Designing a nanobody against a DUF960 domain-containing protein

The nanobody in this study covers a patch of a DUF960 domain-containing protein where a strand runs beside a helical surface. The strand offers backbone groups for hydrogen bonding, and the helical surface carries a cluster of hydrophobic side chains.

The target sequence is: MAYTFSGSKYITSGVAENFPIELQVALFSAVEQMREKVSGQLDYLQVFEIVTRVKGQKKFLHIYHMQECPEAKLEYFIPTDVEVNDKAYMIDDVDHITLLLAEEY

The starting nanobody is: ELQLVESGGGLVQAGGSLTVSCAASGSVFNIYAMGWSRQAPGKERELVAEIKSSGMILYADTVKGRFTISRDNAKNTLYLQMNSLKPEDTAMYYCAATRYDSRHNLWPLYWGQGTQVTVSG

Folding the sequences together gives this model.
Amino acid sequence: MAYTFSGSKYITSGVAENFPIELQVALFSAVEQMREKVSGQLDYLQVFEIVTRVKGQKKFLHIYHMQECPEAKLEYFIPTDVEVNDKAYMIDDVDHITLLLAEEY
Amino acid sequence: ELQLVESGGGLVQAGGSLTVSCAASGSVFNIYAMGWSRQAPGKERELVAEIKSSGMILYADTVKGRFTISRDNAKNTLYLQMNSLKPEDTAMYYCAATRYDSRHNLWPLYWGQGTQVTVSG
């Protein structure tokens, strides 16, 4: 059974309030990188841990992206002054895809 | 379904100006959060500018004072006016938008295919 992540894309109010729109788009786009890494074997649940880091005087978001079955991990970096330290899930529910904060699950 | 199409990209000399546009297939204004991001080859995607649903505007430090985000309700179009362009601004520029859907207590998210901006020095 393969999850396609091809439905309409939604975010929760928690994501809308706390994530800059670029982060939202980047997390949906990240599924395509994972699709390639796992040869289309996407898990219905994509997990993102997002950490604000500082290197020199520049802030960036360090994003750890993982799925459990098959196990796979990727990392991404987004330069930004917006601070985000949070865990999020992206769920394929057949007719739609939802990005939500872990505390909203 | 809202469709977003970016246009207006092209080749421009360093120090020049360019406006990119994002046309929407339906109304995107008043309560939409909308923004521009960019990605250069081999680089991470980054925020350029965003209008929050509250009306607050955010710019990346790298473009602050040079770029202006705006929208025109009559034309259902988001704009990014880019002045004092630098080779470092060379990237694919993407538009994104979201609006609260009270029926589902969720926010559908849409984005376009991007428009290429190339700044030669």

All structures and effects on binding described here come from computation, not from experiment. Residues are numbered sequentially along each chain rather than by an antibody scheme.

In the starting model, the binder's third variable loop, CDR3, lies along the target strand, with backbone hydrogen bonds from binder W107 to target I11 and from binder L109 to target K9. The side chains of L109 and the framework residue W111 together cover target I21, V25 and F28. Other framework residues meet target E22 and the stretch from F77 to D81.

What happens when CDR3 takes A96W and Y100N together? The predicted effect is strongly negative, and the binder can no longer be placed reliably. Binder A96 rests against target I21 in the starting design, while binder Y100 only grazes target S13. A tryptophan probably cannot fit where a methyl group meets the target, although the paired substitutions leave the blame uncertain.

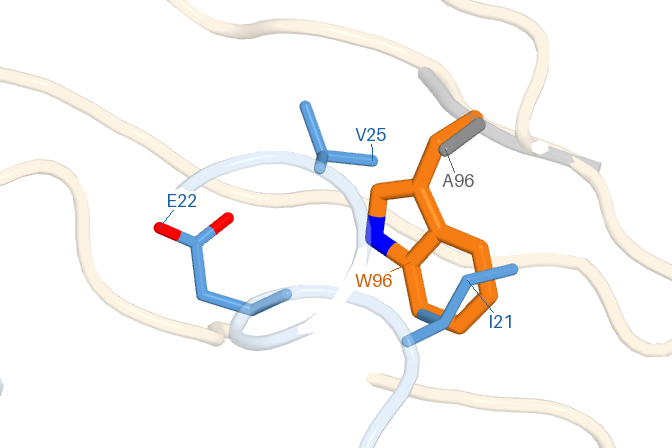
A96W is overlaid on the earlier pose near target I21, E22 and V25, with the old side chain in gray, the new one in orange and target residues in blue. Throughout, dashed lines are the polar contacts of just the one model drawn; the text follows the consensus of the predictions, so the two can differ.

How does the starting design respond to W107Y, also in CDR3? It is predicted to bind far worse. Besides pairing with the target backbone, the tryptophan lies against target I11, S13 and A16 and forms a hydrogen bond with S13. The tyrosine version yields no dependable structure, so its contacts are unknown. In this particular loop, the smaller ring may offer too little surface to hold the binder in place.

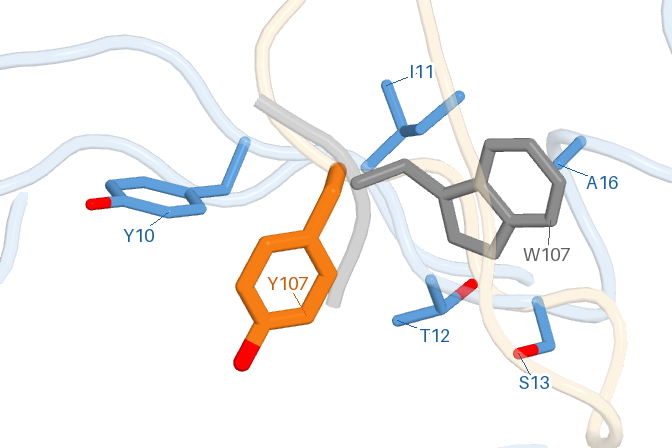
W107Y is overlaid on the earlier pose beside target Y10, I11, T12, S13 and A16.

What does P108H do, one position along? This substitution is predicted to be very helpful, and the result becomes the best design so far. Proline touches only target Y10, whereas histidine also reaches S8 and K9. Elsewhere, binder D101 gains a hydrogen bond and packing with target Y10, and binder L58 meets target V82, though W107 loses its hydrogen bond to S13. Position 108 lies between the residues that pair with the target strand, so relief from proline's rigid backbone may matter more than the added side-chain contacts.

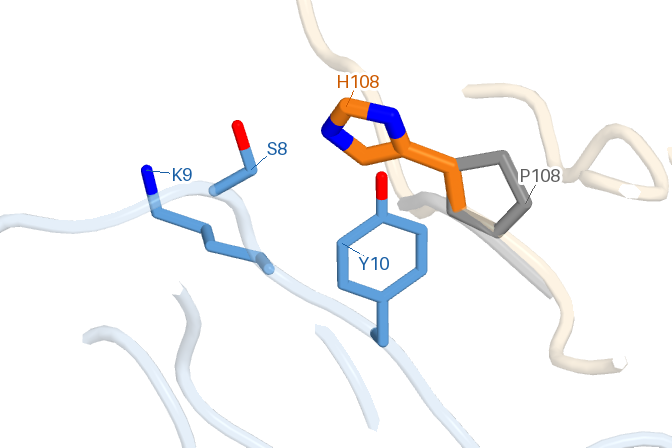
P108H is shown with target S8, K9 and Y10.

With H108 in place, what is the effect of D101N in CDR3? The predicted effect is negative, so aspartate stays. Both side chains lie against target Y10 and form a hydrogen bond with it, so the contacts do not explain the difference. The substitution preserves shape while removing a negative charge, which may be useful in this version of the loop.

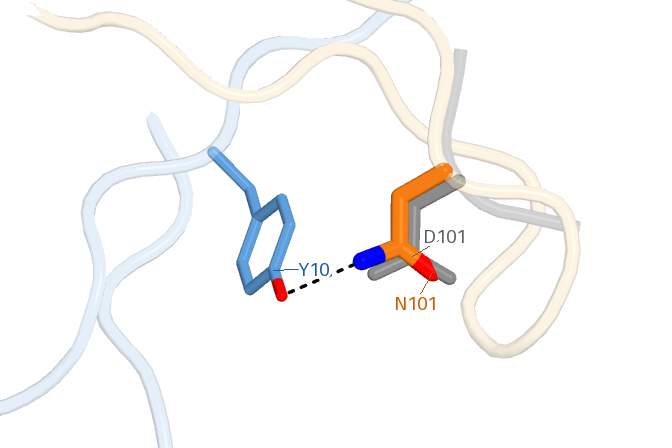
D101N is shown beside target Y10.

How do A96L and H108Y fare as a pair? They are predicted to be very harmful, and neither is kept. Leucine touches target I21 just as alanine does, while tyrosine retains target S8 and Y10 but loses K9. Added bulk at binder position 96 finds no new partner and may crowd the interface, but the tyrosine could also contribute.

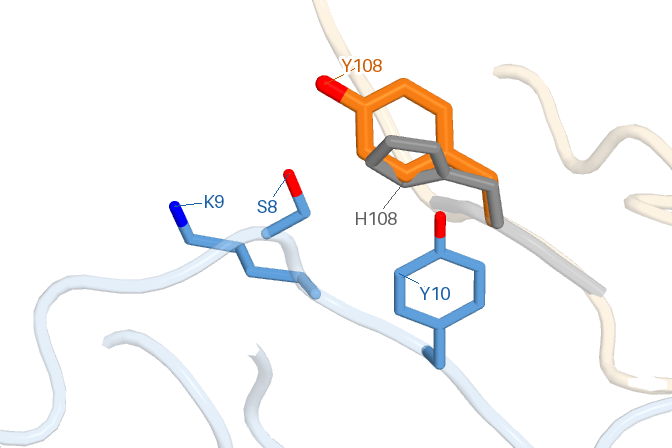
H108Y is shown with target S8, K9 and Y10.

What about H108D alone? Predicted binding is about the same, and histidine is retained. Aspartate touches target Y10 but gives up S8 and K9, which suggests that those contacts are dispensable. It has the same partner as the original proline yet fares much better, supporting the idea that the earlier gain comes largely from removing proline.

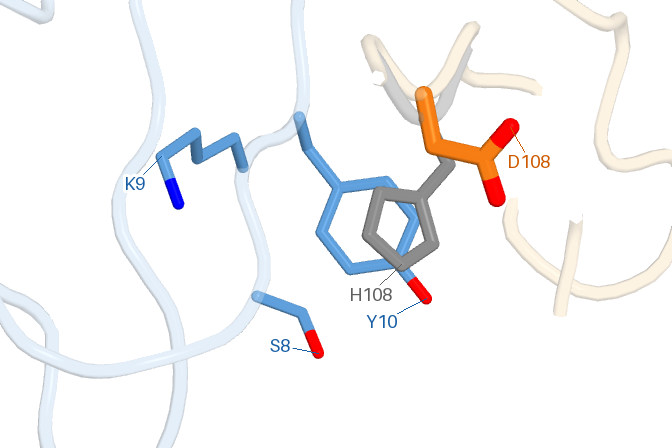
H108D is shown with target S8, K9 and Y10.

What follows from combining Y32L in CDR1 with A96I? The design is predicted to bind much worse than the best design so far and is set aside. Binder Y32 rests on target A16, which leucine scarcely reaches. Isoleucine at 96 touches target V25 as well as I21, while binder L58 loses target V82. The branched side chain may wedge the surfaces apart despite its extra contact, though its effect is not isolated here.

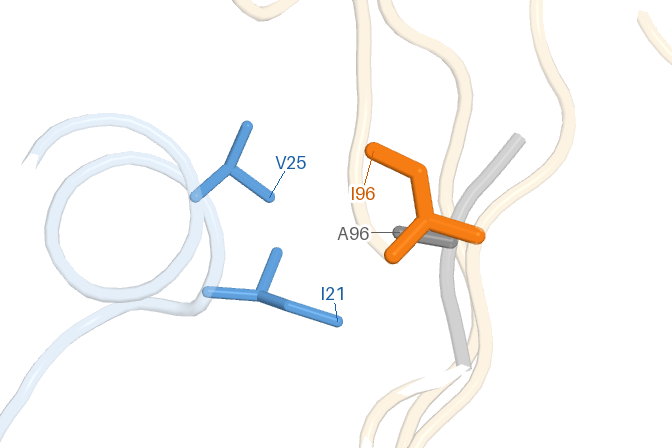
A96I is shown with target I21 and V25.

How does Y32N fare by itself? Its predicted effect is positive, and it joins H108 in the best design so far. The tyrosine's contact with target A16 disappears, and asparagine makes no lasting contact with the target. No new interaction accounts for the gain. A small polar residue may simply suit this edge of the interface better than an aromatic ring.

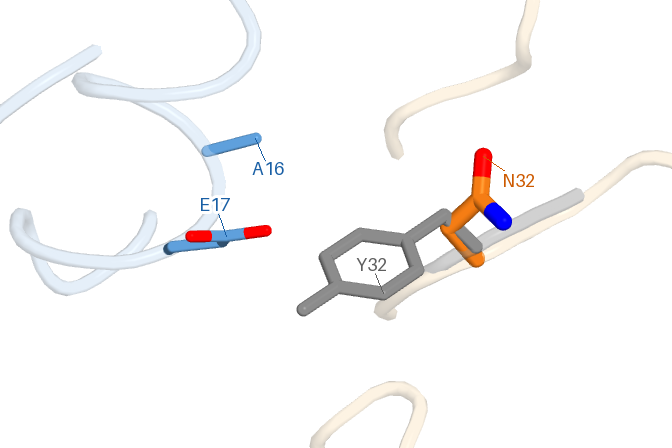
Y32N is shown near target A16 and E17.

What if CDR3 now takes H104L and W107Y together? The design is predicted to bind better, and both substitutions are carried forward. Leucine keeps the histidine's contact with target Y10 and adds target H96. Tyrosine preserves the backbone hydrogen bond to target I11 and the packing on I11, T12 and S13, and also reaches A16, while binder L106 loses its contact with I11.

Neither substitution can take the credit alone. Still, W107Y is predicted to be very harmful in the starting design and is accommodated here, perhaps because L104 and H108 now help to seat the loop.

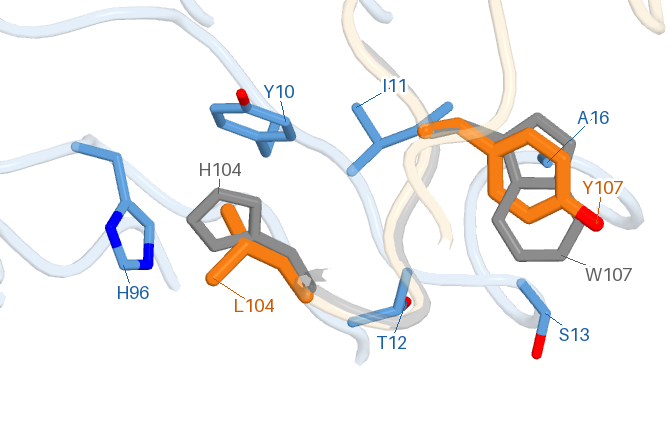
W107Y and H104L are shown with target Y10, I11, T12, S13, A16 and H96.

What comes of G35I in CDR1 together with H108W? The predicted effect is sharply negative, with no trustworthy placement of the binder, and both are dropped. Binder G35 sits just within reach of target I21, where there may be little room for a side chain. Tryptophan could also be too large for the histidine's place along target S8, K9 and Y10. Either or both could be responsible.

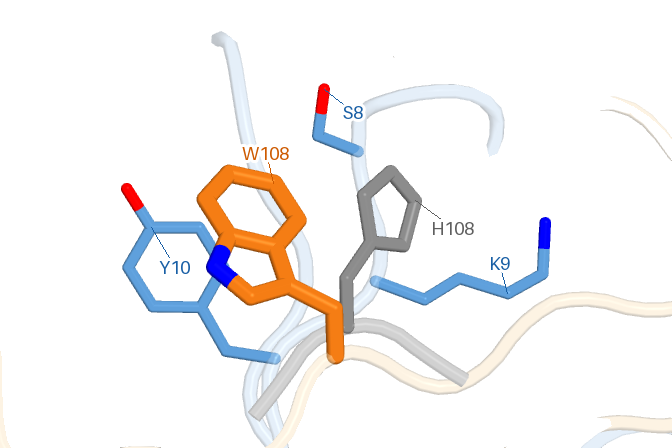
H108W is shown with target S8, K9 and Y10.

How does D101N behave in the best design so far, which now includes N32, L104 and Y107? This time it is predicted to be harmless, but it offers no advantage and is not adopted. Asparagine again keeps the hydrogen bond and packing with target Y10. Binder K52 also gains a hydrogen bond to the backbone of target A16, and binder L58 touches target V82. The value of the charge at 101 appears to depend on the surrounding sequence.

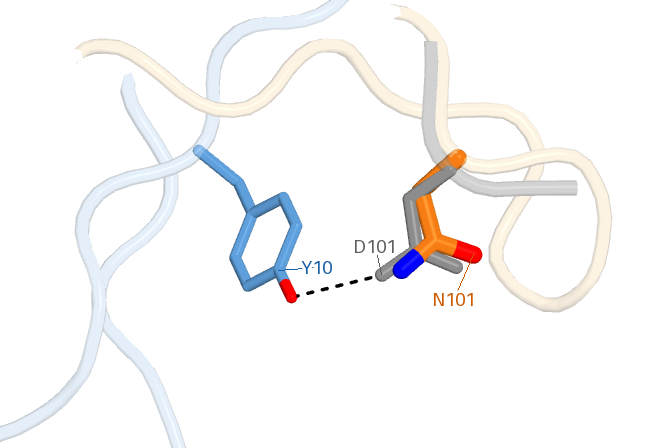
D101N is shown with target Y10.

What does L109T do near the end of CDR3? It is predicted to be very harmful, and the modelled complex has no reliable arrangement. Leucine, which stays, nestles among target I21, Q24, V25 and F28 while its backbone bonds to K9. Threonine could in principle make the same backbone bond, so the likely problem is a side chain too short and polar to fill this hydrophobic site.

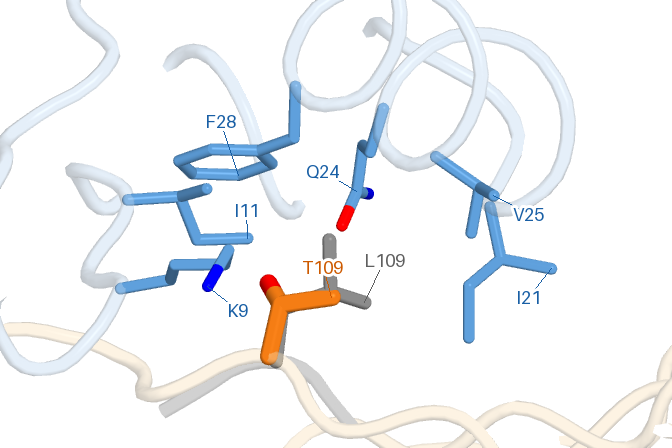
L109T is shown among target K9, I11, I21, Q24, V25 and F28.

How does the design respond to E50M in CDR2 plus H108V? It is predicted to bind far worse, and the pair is discarded. Methionine touches target P20 and I21 but loses the glutamate's hydrogen bond to the I21 backbone, and valine retains only target Y10. Binder D101 also loses its hydrogen bond to Y10 and binder L106 leaves target T98, although binder R45 gains target V25. These scattered changes suggest a shift in CDR3, which cannot be assigned to either substitution.

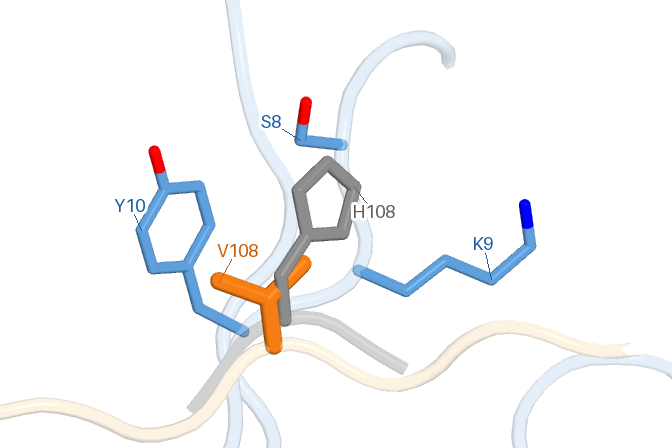
H108V is shown with target S8, K9 and Y10.

What is the effect of Y107V in CDR3? The predicted effect is strongly negative, so tyrosine remains. Valine keeps the backbone bond to target I11 and still touches I11 and A16, but it leaves T12 and S13 uncovered. New contacts elsewhere, including a salt bridge from binder K64 to target D81, do not compensate. This position seems to need the broad face of an aromatic ring as well as backbone pairing.

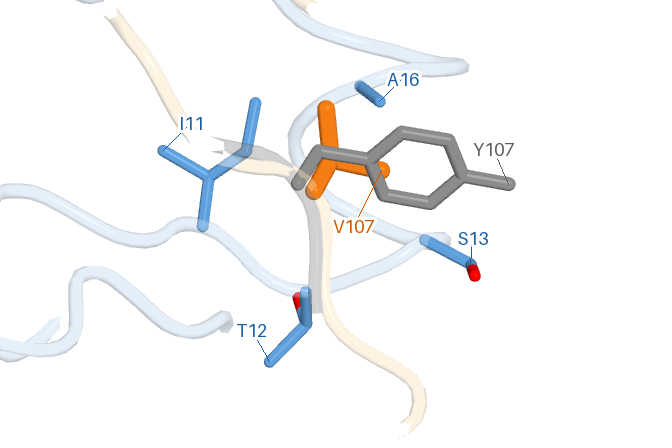
Y107V is shown with target I11, T12, S13 and A16.

What happens with E50W alone in CDR2? The predicted effect is roughly neutral, and glutamate is kept. Tryptophan gives up the hydrogen bond to the backbone of target I21 and instead spreads over target F19, P20 and I21. Wider nonpolar contact plausibly makes up for the lost bond.

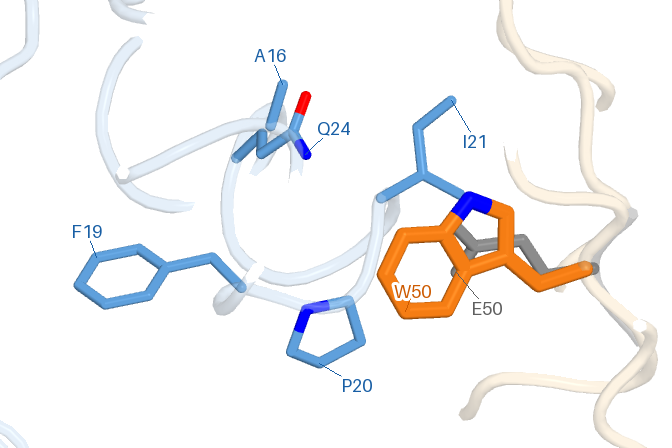
E50W is shown with target A16, F19, P20, I21 and Q24.

How do K52Y in CDR2 and A96F in CDR3 fare together? They are predicted to be very harmful and are not kept. The binder adopts a different pose. Its K52 only brushes target E17, whereas the tyrosine lies against target S29 and E32, and binder position 96 moves from target I21 to V25. Phenylalanine may be too large for the original arrangement, although a contribution from K52Y cannot be excluded.

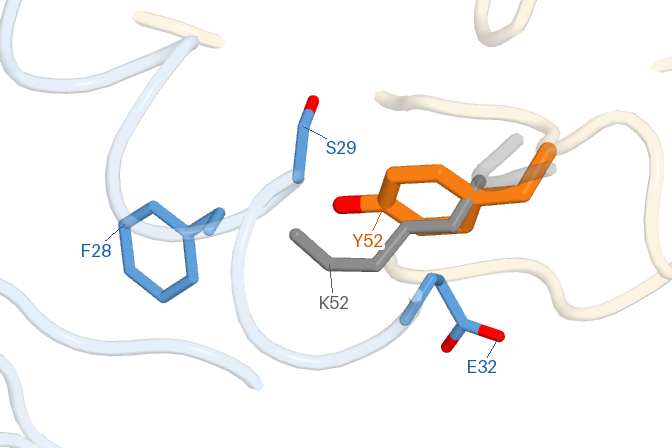
K52Y is shown near target F28, S29 and E32, with the old binder overlaid on the new pose.

The best design overall carries Y32N, H104L, W107Y and P108H, and it is predicted to bind far better than the starting nanobody.

Its sequence is: ELQLVESGGGLVQAGGSLTVSCAASGSVFNINAMGWSRQAPGKERELVAEIKSSGMILYADTVKGRFTISRDNAKNTLYLQMNSLKPEDTAMYYCAATRYDSRLNLYHLYWGQGTQVTVSG

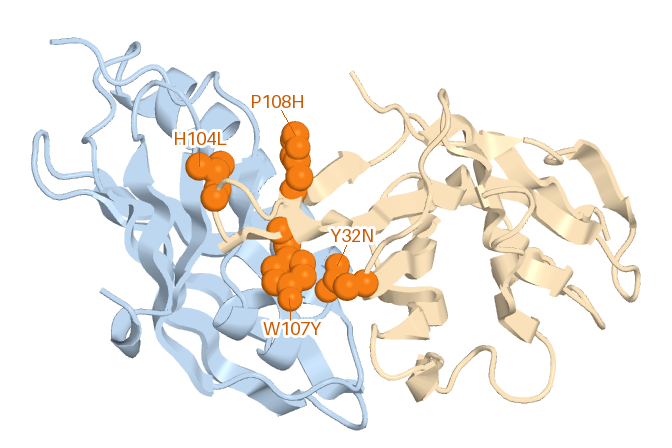
The final complex is shown with the target in pale blue, the binder in pale orange and the side chains that differ from the start as orange spheres.

For this target, the predictions favor a CDR3 that pairs with the backbone of target K9 and I11 while covering the surface on either side. Binder position 109 is best served by a hydrophobic side chain such as leucine, working beside W111 on the patch formed by target I21, V25 and F28. Binder position 107 favors an aromatic ring, with the choice of ring depending on the rest of the design. Between them, histidine and aspartate both serve at 108, while proline is best avoided.

Around this core, the favored design gathers binder D101, L104 and L106 against target Y10 and prefers asparagine to tyrosine at binder position 32. Binder position 50 accepts either a hydrogen-bonding glutamate or a broadly packing tryptophan. Keeping binder A96 and G35 small is the safer choice, since every design that enlarges either is predicted to bind far worse, although each also carries a second substitution. Above all, the predictions favor preserving the coverage at 107 and 109, and they give no reason to count an extra contact as a gain in itself.